The target was a SmpA/OmlA domain-containing protein from Fulvivirga, possibly shown here as only one domain of a longer chain. Proteins of this family are typically small lipoproteins of the bacterial outer membrane.

Target sequence: MAGLYSCNKPVDLPNFDESKWQSDHNGCLGRRLQMMNNLKQCKEHIKGLTEDEIVQVLGKPDKNELYKRNQKFYIYEIANATECESSNEEAEHIYLNIRFNATGLAKEVLIYND

The site was a stretch of strands with loops at its edge. Its strands mixed aromatic residues (Tyr67, Phe73, Tyr95, Tyr112) with charged ones: Lys68, Arg69, Arg99 and Lys107 were basic, Glu65 and Glu108 acidic. The loop from Ser87 to His93 was rich in acid, and Asp114, the last residue shown, added another negative charge.

The binder was a 77-residue minibinder that met this site with two helices and the loop between them.

Starting binder: NPPLSEAELAAEENQETDEIFALMEAMMEEARRRNPGKSSRARNRMYRRMWQRMLEFFTDELDRIRRERRAANAAQQ

Backbone model:
Amino acid sequence: MAGLYSCNKPVDLPNFDESKWQSDHNGCLGRRLQMMNNLKQCKEHIKGLTEDEIVQVLGKPDKNELYKRNQKFYIYEIANATECESSNEEAEHIYLNIRFNATGLAKEVLIYND
Amino acid sequence: NPPLSEAELAAEENQETDEIFALMEAMMEEARRRNPGKSSRARNRMYRRMWQRMLEFFTDELDRIRRERRAANAAQQ
Repeated sequence: MAGLYSCNKPVDLPNFDESKWQSDHNGCLGRRLQMMNNLKQCKEHIKGLTEDEIVQVLGKPDKNELYKRNQKFYIYEIANATECESSNEEAEHIYLNIRFNATGLAKEVLIYND
Repeated sequence: NPPLSEAELAAEENQETDEIFALMEAMMEEARRRNPGKSSRARNRMYRRMWQRMLEFFTDELDRIRRERRAANAAQQ
């Protein structure tokens, strides 16, 4: 028997329009904000993914931060990022923050309204 | 106790790092819960400063502990 046991399915986030999300660089088009409820339902599906899998479903992060001990944070802007021409300092700044640990796996997946 | 291999030391250190970051996030969530308020850039800046201070404190302590552990481990070889 030829063992074609490659079980590498495409990562699939339920009820999540990946192209709509990825097209909204820095969240400036408001598309990511429209998707907030869908994103919240997907948080547990994002935990445990690798950096490559995250980039596959969410696209390149708008920002990343490196910390010692091989920790990395990906930031996806959702609303009122300063990079947007329409940004308002008094409006709600919303972003998705994902920490990858030293083994390259997503651990905390958090949405901040700061 | 027998000395740990480099792989075993790294695994313990990674686990400790994961626990510290989980603790820091839990502390930040609790801080937000205890101080409900409207989102603002000043509030964002306050929480980023709290995060940075916790990060410095915990990583300094981890660095010291790990240096001592690795020195003790090397002495057993």

In the starting model, helix 1 set the binder's Asp18 against the target's Arg99 and Asn101, Phe21 against Gln71, Phe73 and Arg99, and Arg32 against Tyr112 and Asp114. Helix 2 laid Trp51 on Phe73 and Leu55 on Tyr67, with Thr59, Leu62, Asp63 and Arg66 around Lys68 and Arg69. Every structure and every outcome below was computed, not measured; these are plausible model predictions that no experiment has checked.

## Round 1: N14Y + Y47E

Asn14, on helix 1, lightly touched the target's Asn101, Ala102 and Thr103. Tyr47, on helix 2, made slight contact with Asp114. The pair replaced a small polar side chain with a large aromatic one, and an aromatic one with an acid.

The double substitution was predicted to be strongly deleterious, and the starting design remained the incumbent. The model could no longer place the binder with confidence, so there were no new contacts to read. One likely contributor was Glu47, which brought a negative charge towards the acidic Asp114.

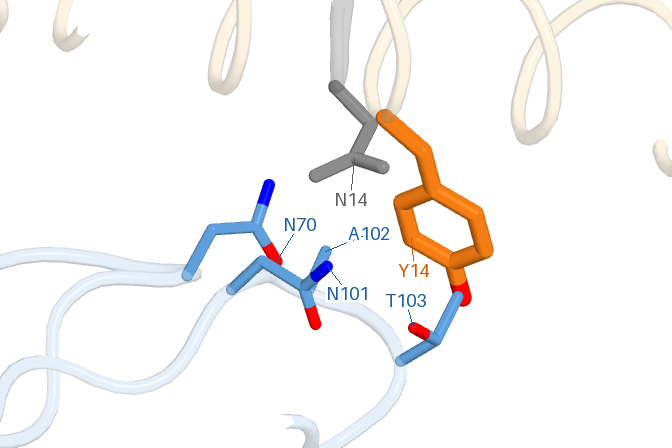
Close-up of N14Y with the target's Asn70, Asn101, Ala102 and Thr103; the old side chain is gray, the new one orange and the target's residues blue. These views use one predicted model apiece and draw its polar contacts as dashes; the text counts only contacts that most of the models share.

## Round 2: D18Q + T59E

Asp18 formed a salt bridge with the target's Arg99, hydrogen-bonded to Asn101 and packed against Asn101 and Lys107. On helix 2, Thr59 hydrogen-bonded to Lys68 and lay against it. Gln18 would keep polarity but lose charge; Glu59 would add an acid beside a lysine.

Computed binding went down sharply, and the incumbent was unchanged. Again no reliable placement emerged. The loss of the negative charge facing Arg99 probably hurt, while the contacts gave no reason for Glu59 to do so.

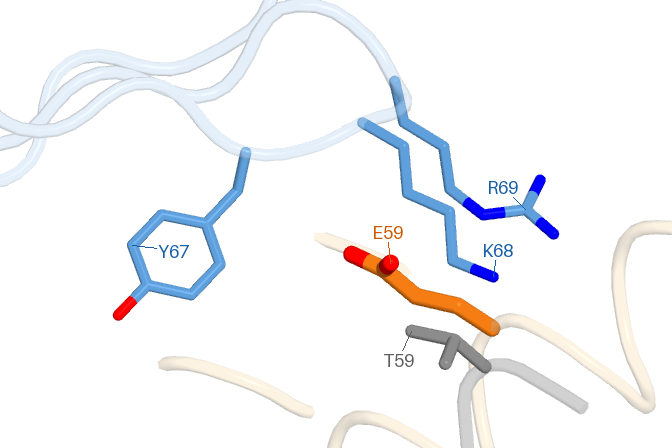
Close-up of T59E, laid onto the earlier design's pose, with the target's Tyr67, Lys68 and Arg69.

## Round 3: N14L + S40A

Position 14 was tried again, this time with a mid-sized hydrophobic residue in place of Asn14 and its light contacts with Asn101, Ala102 and Thr103. In the interhelical loop, Ser40 only grazed Asp114.

Predicted affinity was higher, and this version became the incumbent. Leu14 now packed on Thr103, and Ala40 made slight contacts with Glu89, Ala91 and Asp114. Elsewhere, the binder's Glu25 gained packing on Phe73 and a hydrogen bond to Asn97, though it also sat near the like-charged Glu108. Leucine's greater hydrophobic surface may have helped, but the two substitutions were not separated here.

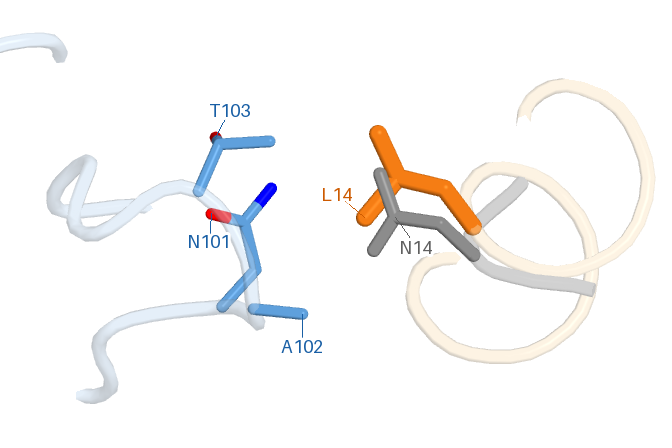
Close-up of N14L with the target's Asn101, Ala102 and Thr103.

## Round 4: F21Y + W51F

Both substitutions exchanged one aromatic residue for another. Phe21 packed on Gln71, Phe73 and Arg99; Trp51 packed on Tyr67 and Phe73 and hydrogen-bonded to Tyr67.

The pair was predicted to be neutral, and the incumbent was kept. Tyr21 held the old packing, added Tyr67 and hydrogen-bonded to the backbone of Lys68. Phe51 kept its packing but lost the hydrogen bond. Retaining an aromatic ring at each position probably explains why so little changed.

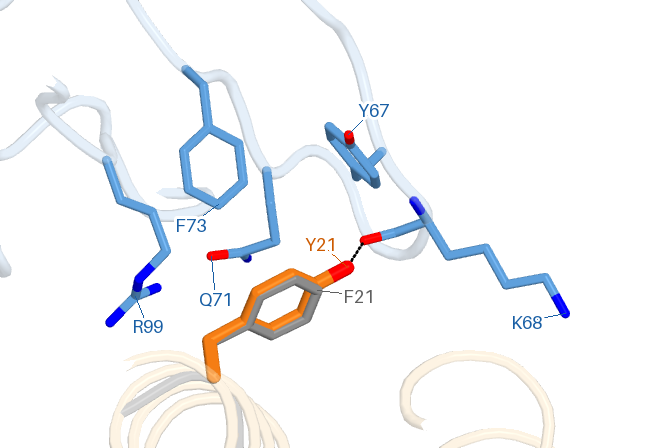
Close-up of F21Y with the target's Tyr67, Lys68, Gln71, Phe73 and Arg99.

## Round 5: R43Y + Y47W + D63E

All three positions were on helix 2. Arg43 and Tyr47 both packed against the target's Asp114, and Asp63 formed a salt bridge with Arg69. The last substitution kept the charge and lengthened the side chain.

The triple scored far below the incumbent, which stayed in place. The binder could not be positioned dependably. Removing the positive charge of Arg43 near Asp114 may have contributed, but the three effects could not be told apart.

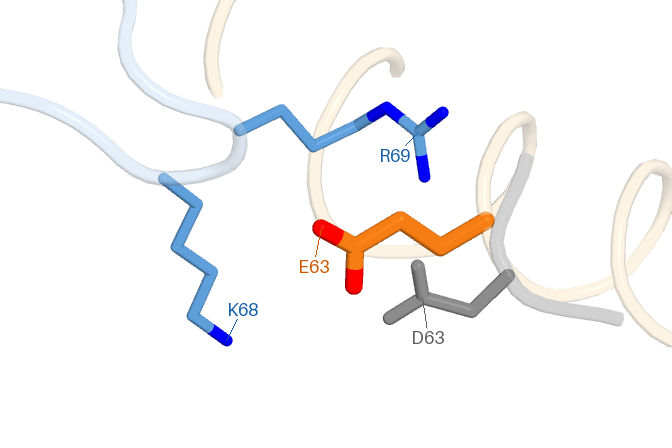
Close-up of D63E with the target's Lys68 and Arg69.

## Round 6: N44D + L55A

Asn44 made only light contact with Asp114, while Leu55 packed on the target's Tyr67. One substitution introduced an acid; the other trimmed a hydrophobic side chain.

Predicted binding was weaker, and the incumbent stood. Asp44 did gain hydrogen bonds to the side chain and backbone of Asn113, and Ala55 still met Tyr67. The binder's Phe21 and Glu25, however, lost their packing on Phe73. A plausible reason is that alanine offered less surface to Tyr67 than leucine had.

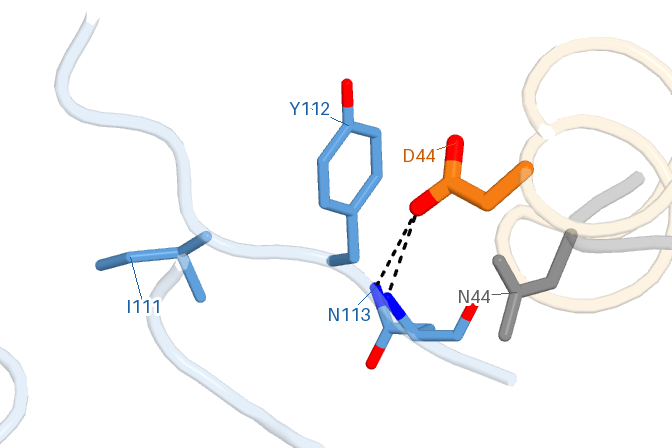
Close-up of N44D, the old binder laid onto the new pose, with the target's Ile111, Tyr112 and Asn113.

## Round 7: S5T + A40S + L55K

Ser5 had no steady contact with the target. Ala40 lightly touched Glu89, Ala91 and Asp114, and Leu55 packed on Tyr67. This set restored the original serine at position 40 and put a long, positively charged side chain at 55.

The combination was predicted to be beneficial, and it became the incumbent. Lys55 kept the packing on Tyr67 and added a salt bridge with the target's Glu65. Ser40 packed on Glu90 and formed a backbone-to-backbone hydrogen bond with Asp114; Thr5 still touched nothing steadily. The new charge pairing at Glu65 was the clearest candidate for the gain, though not an isolated one.

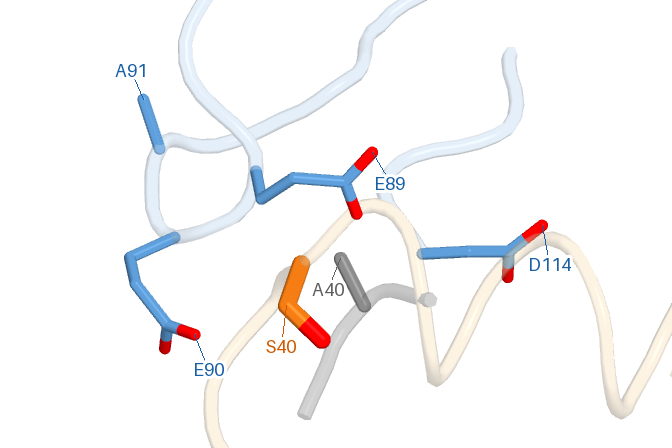
Close-up of A40S with the target's Glu89, Glu90, Ala91 and Asp114.

## Round 8: I65V + R66H

Ile65 had no steady target contact. Arg66 packed on the target's Arg69, placing two positive charges close together.

Computed binding went up, and the pair was carried forward as the new incumbent. His66 hydrogen-bonded to Arg69, and the binder's Thr17 gained a hydrogen bond to the same arginine. Thr59 and Leu62 now packed on it too, while Val65 remained out of contact. Relief of the repulsion between two arginines was the likely reason.

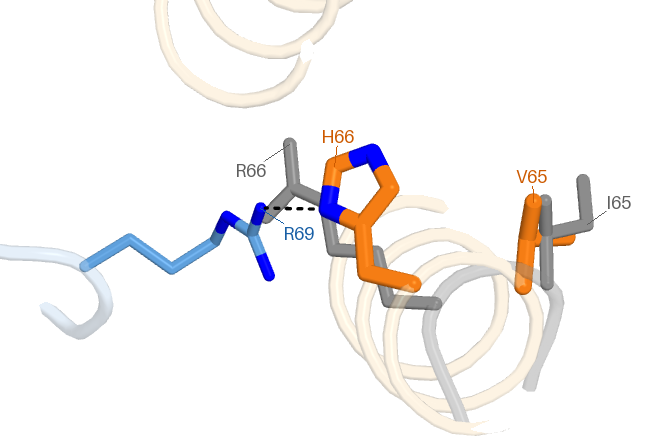
Close-up of R66H and I65V with the target's Arg69.

## Round 9: L14N + K38R

Here position 14 went back to its original asparagine, giving up leucine's packing on Thr103. Lys38, in the loop, lightly touched Glu90 and Asp114; arginine kept its positive charge.

The double scored below the incumbent, which was retained. Asn14 hydrogen-bonded to the backbone of Ala102, but Arg38 had no steady contact. The binder's Arg32 also lost its salt bridge with Asp114 and its packing on Tyr112, although Arg48 picked up a salt bridge with Asp114. The exchange of hydrophobic packing for a polar contact at position 14 probably cost more than it returned.

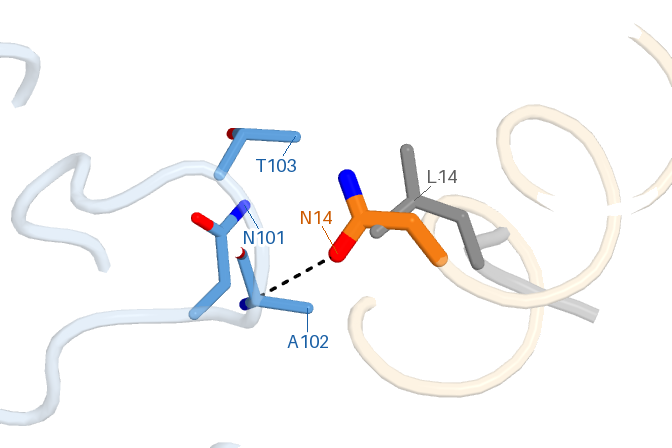
Close-up of L14N with the target's Asn101, Ala102 and Thr103.

## Round 10: E13S + D18S

Glu13 made slight contact with the target's Arg69. Asp18 still held its salt bridge with Arg99 and its hydrogen bond to Asn101, along with packing on Asn101. Both acids became small, neutral serines.

Predicted affinity was much lower, so the incumbent did not change. The model gave no trustworthy placement. Two negative charges had been removed from a helix facing basic residues, which was the likely trouble; at position 18, neutral glutamine had also been part of a strongly unfavorable pair.

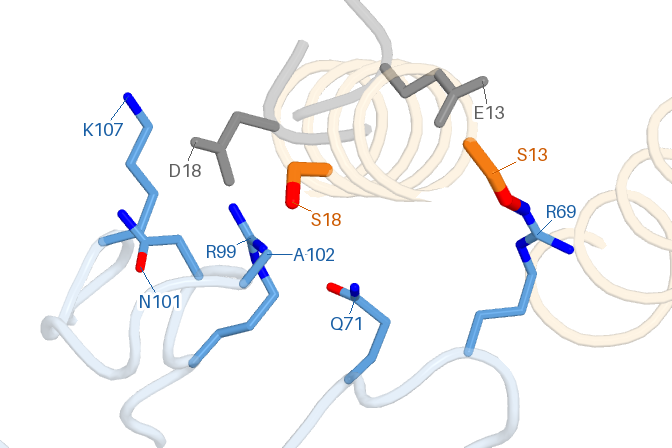
Close-up of D18S and E13S with the target's Arg69, Gln71, Arg99, Asn101, Ala102 and Lys107.

## Round 11: E29Q + R32E + L62V

Glu29 lightly touched Tyr112. Arg32 packed on Tyr112 and formed a salt bridge with Asp114, and Leu62 packed on Arg69. The middle substitution reversed a charge.

The triple was predicted to be highly deleterious and was not carried forward. Glu32 had no steady contact, Val62 only brushed Arg69, and Gln29 made slight contact with Leu110. The loop's Ser39 also lost its contacts with Glu92, His93 and Asp114. Putting an acid where a base had paired with Asp114 was the most plausible cause, even though the binder's Arg48 took up a salt bridge there.

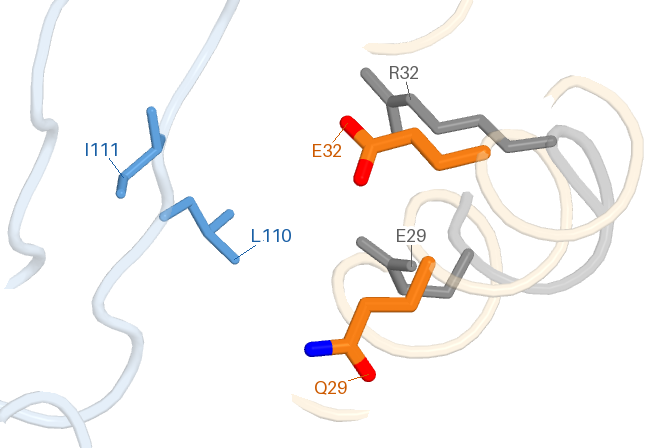
Close-up of R32E and E29Q, the old binder laid onto the new pose, with the target's Leu110 and Ile111.

## Round 12: N1Q + K38R

Asn1 had no steady target contact, and Lys38 again made only light contact with Glu90 and Asp114. Both substitutions preserved the general character of the side chain.

The outcome was close to even: predicted to be neutral, with the incumbent kept. Gln1 touched nothing steadily, and Arg38 lost the light contacts of the lysine. Asp18 gained packing on Lys107. Neither position carried much of the modelled interface, which fits the small effect.

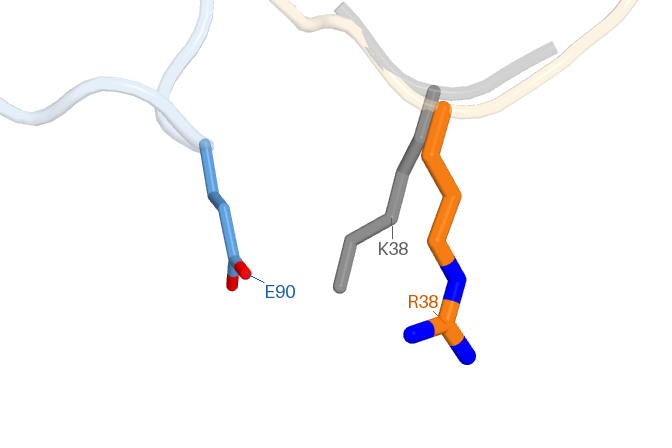
Close-up of K38R with the target's Glu90.

## Round 13: F21W + A22M + W51A

Phe21 packed on Tyr67, Gln71, Phe73 and Arg99. Its neighbor Ala22 lightly touched Glu108, and Trp51 packed on Phe73. Two side chains grew, and one large aromatic shrank to a methyl group.

Computed binding fell heavily, and the incumbent remained. Trp21 kept all of Phe21's packing and added a hydrogen bond to Gln71, while Met22 still only grazed Glu108. Ala51, however, lost contact with the target, the whole pose shifted, and Arg32 lost its contacts with Tyr112 and Asp114. The missing aromatic at position 51 was a likely contributor.

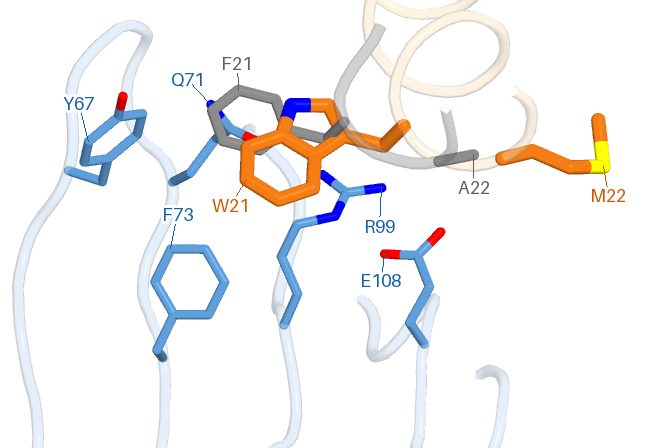
Close-up of F21W and A22M with the target's Tyr67, Gln71, Phe73, Arg99 and Glu108.

## Round 14: Q15E + E29A + K38R

Gln15 made no steady contact. Glu29 lightly touched Tyr112, and Lys38 did the same with Glu90 and Asp114.

This set scored above the incumbent and replaced it. Glu15 and Ala29 had no steady target contacts, and Arg38 kept the light ones of the lysine. Asp18 gained packing on Lys107, while Asn44 lost a hydrogen bond to Asp114. These changes did not explain the improvement. K38R had been part of a neutral pair earlier, so it was not an obvious source.

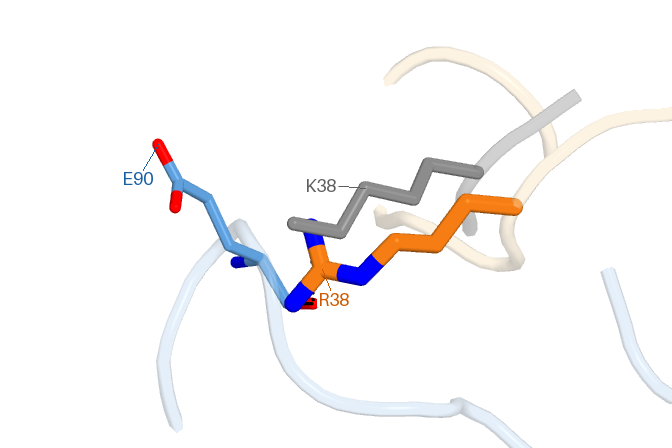
Close-up of K38R with the target's Glu90.

## Round 15: L14F + Y47I + K55N

Leu14 now packed on Asn101, Ala102 and Thr103. Tyr47 lightly touched Asp114, and Lys55 combined its salt bridge with Glu65 and packing on Tyr67.

Predicted binding was far weaker, and the incumbent was left as it was. Phe14 packed on the same three residues, but Asp18 beside it lost its hydrogen bond to Asn101 and its packing there and on Lys107. Ile47 lost its light contact; Asn55 kept Tyr67 but not the salt bridge. Loss of the positive charge opposite Glu65 probably contributed.

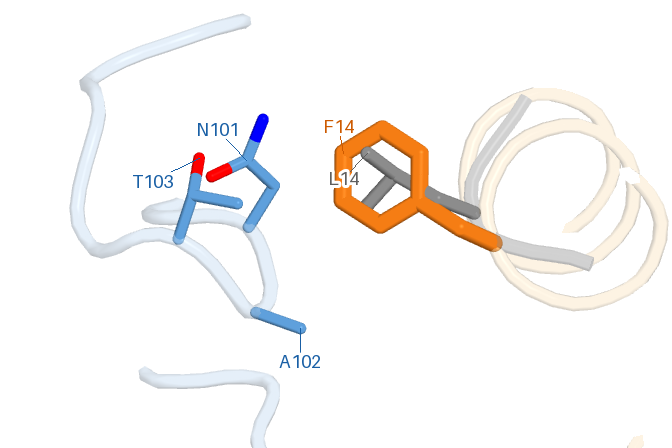
Close-up of L14F with the target's Asn101, Ala102 and Thr103.

## Round 16: Q52K + L62Y

Gln52 made slight contact with the target's Glu65, and Leu62 packed on Arg69. The substitutions offered a positive charge near an acid and a larger, aromatic side chain near an arginine.

The pair was predicted to be severely deleterious, and the incumbent held. Tyr62 packed on Arg69 and added a hydrogen bond, but Lys52 found no steady partner. Ser39, in the distant loop, lost its contacts with Glu92, His93 and Asp114. The local contacts at position 62 looked sound, so they did not account for the drop.

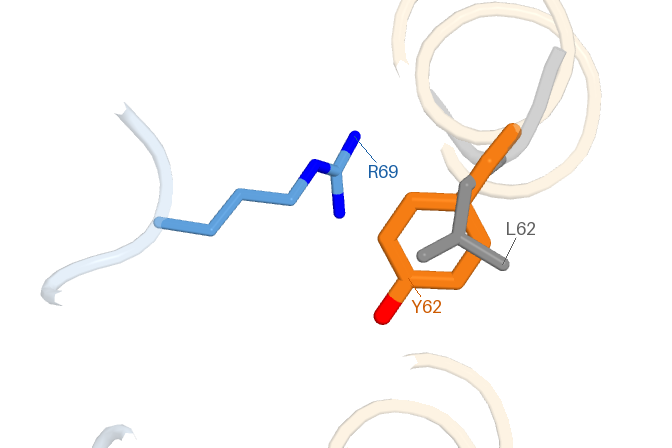
Close-up of L62Y with the target's Arg69.

## Round 17: R41S + T59L

Arg41, at the start of helix 2, packed on Thr82, Asn88 and Glu89, hydrogen-bonded to Ser87 and shared a backbone-to-backbone hydrogen bond with Glu89. Thr59 hydrogen-bonded to Tyr67 and packed on Tyr67 and Arg69.

Predicted affinity dropped by a large margin, and neither substitution was kept. Ser41 only skimmed Glu90, Ala91 and Asp114. Leu59 still packed on Tyr67 but lost the hydrogen bond and Arg69. Arg32 also lost Tyr112 and Asp114. Serine was probably too short to replace arginine's reach across the loop, and it carried no charge for Glu89.

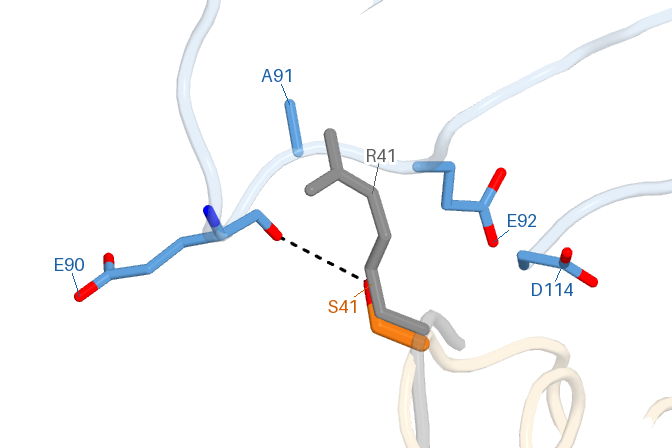
Close-up of R41S, the old binder laid onto the new pose, with the target's Glu90, Ala91, Glu92 and Asp114.

## Round 18: T17I + F21M + A22Y

Thr17 hydrogen-bonded to Arg69, Phe21 packed on Tyr67, Gln71, Phe73 and Arg99, and Ala22 slightly touched Glu108. These three residues of helix 1 became one branched hydrophobic, one flexible hydrophobic and one aromatic.

The triple scored far below the incumbent, which was unchanged. Ile17 packed on Arg69 without the hydrogen bond, Met21 kept all four packing partners, and Tyr22 packed on Glu108. Asp18 lost its packing on Lys107, and Glu25 its packing on Leu110. Loss of the aromatic ring at 21 and of polarity at 17 may both have mattered.

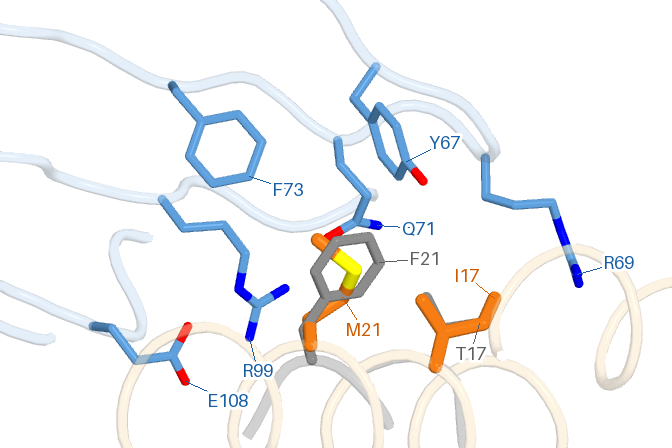
Close-up of F21M and T17I with the target's Tyr67, Arg69, Gln71, Phe73, Arg99 and Glu108.

## Round 19: L14G + R38K + R41Q

Leu14 packed on Asn101, Ala102 and Thr103, while Arg38 made light contact with Glu90 and Asp114. Arg41 held its network with Thr82, Ser87, Asn88 and Glu89.

The set was predicted to be deleterious, and the incumbent stayed. Gly14 made no steady contact, and Lys38 matched the light touches of arginine. Gln41 kept the backbone hydrogen bond and packing at Glu89 and hydrogen-bonded to the backbone of Asn80, but lost Thr82, Ser87 and Asn88. Glycine's lack of a side chain at 14 was a likely part of the cost.

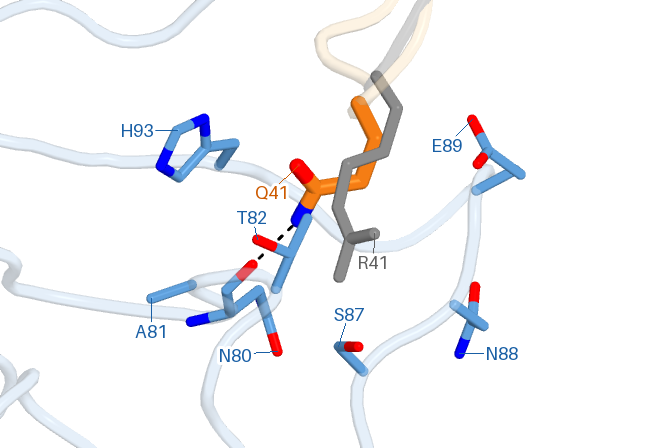
Close-up of R41Q with the target's Asn80, Ala81, Thr82, Ser87, Asn88, Glu89 and His93.

## The best design

The version adopted in round 14 was the overall best, with predicted binding far stronger than that of the starting design. It carried S5T, N14L, Q15E, E29A, K38R, L55K, I65V and R66H, and its modelled interface was confident.

Final binder: NPPLTEAELAAEELEETDEIFALMEAMMAEARRRNPGRSSRARNRMYRRMWQRMKEFFTDELDRVHRERRAANAAQQ

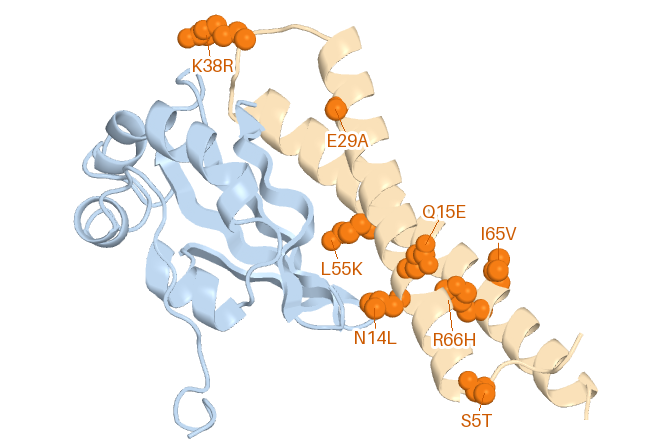
The whole final complex, with the target pale blue, the binder pale orange and the side chains that differ from the start shown as orange spheres.

## What this target wants from a binder

The predictions favored a binder that matched the site's charges around an aromatic center. On helix 1, position 18 favored aspartate, facing Arg99, Asn101 and Lys107; both neutral replacements came in strongly unfavorable pairs. Position 32 favored arginine, between Tyr112 and Asp114, and an acid there was best avoided. Position 14 favored leucine: asparagine, glycine, tyrosine and phenylalanine all appeared in less favorable sets, always with other changes.

At the center, positions 21 and 51 favored aromatic rings against Tyr67 and Phe73. Exchanging Phe21 for tyrosine and Trp51 for phenylalanine together was neutral, whereas sets containing methionine at 21 or alanine at 51 fared far worse.

On helix 2, lysine suited position 55, where it could cover Tyr67 and pair with Glu65. Histidine at 66 was favored over arginine, which crowded the target's Arg69 with like charge. Arginine at 41 was favored for its hold on the Ser87 to Glu89 loop, since serine and glutamine both came in weaker sets. Threonine at 59 and leucine at 62 were also best left alone, though the contacts did not fully show why.

What the predictions disfavored most clearly was lost or reversed charge near Arg99 and Asp114. Most substitutions were tested together, so these lessons remain inferences about positions, not proven single effects.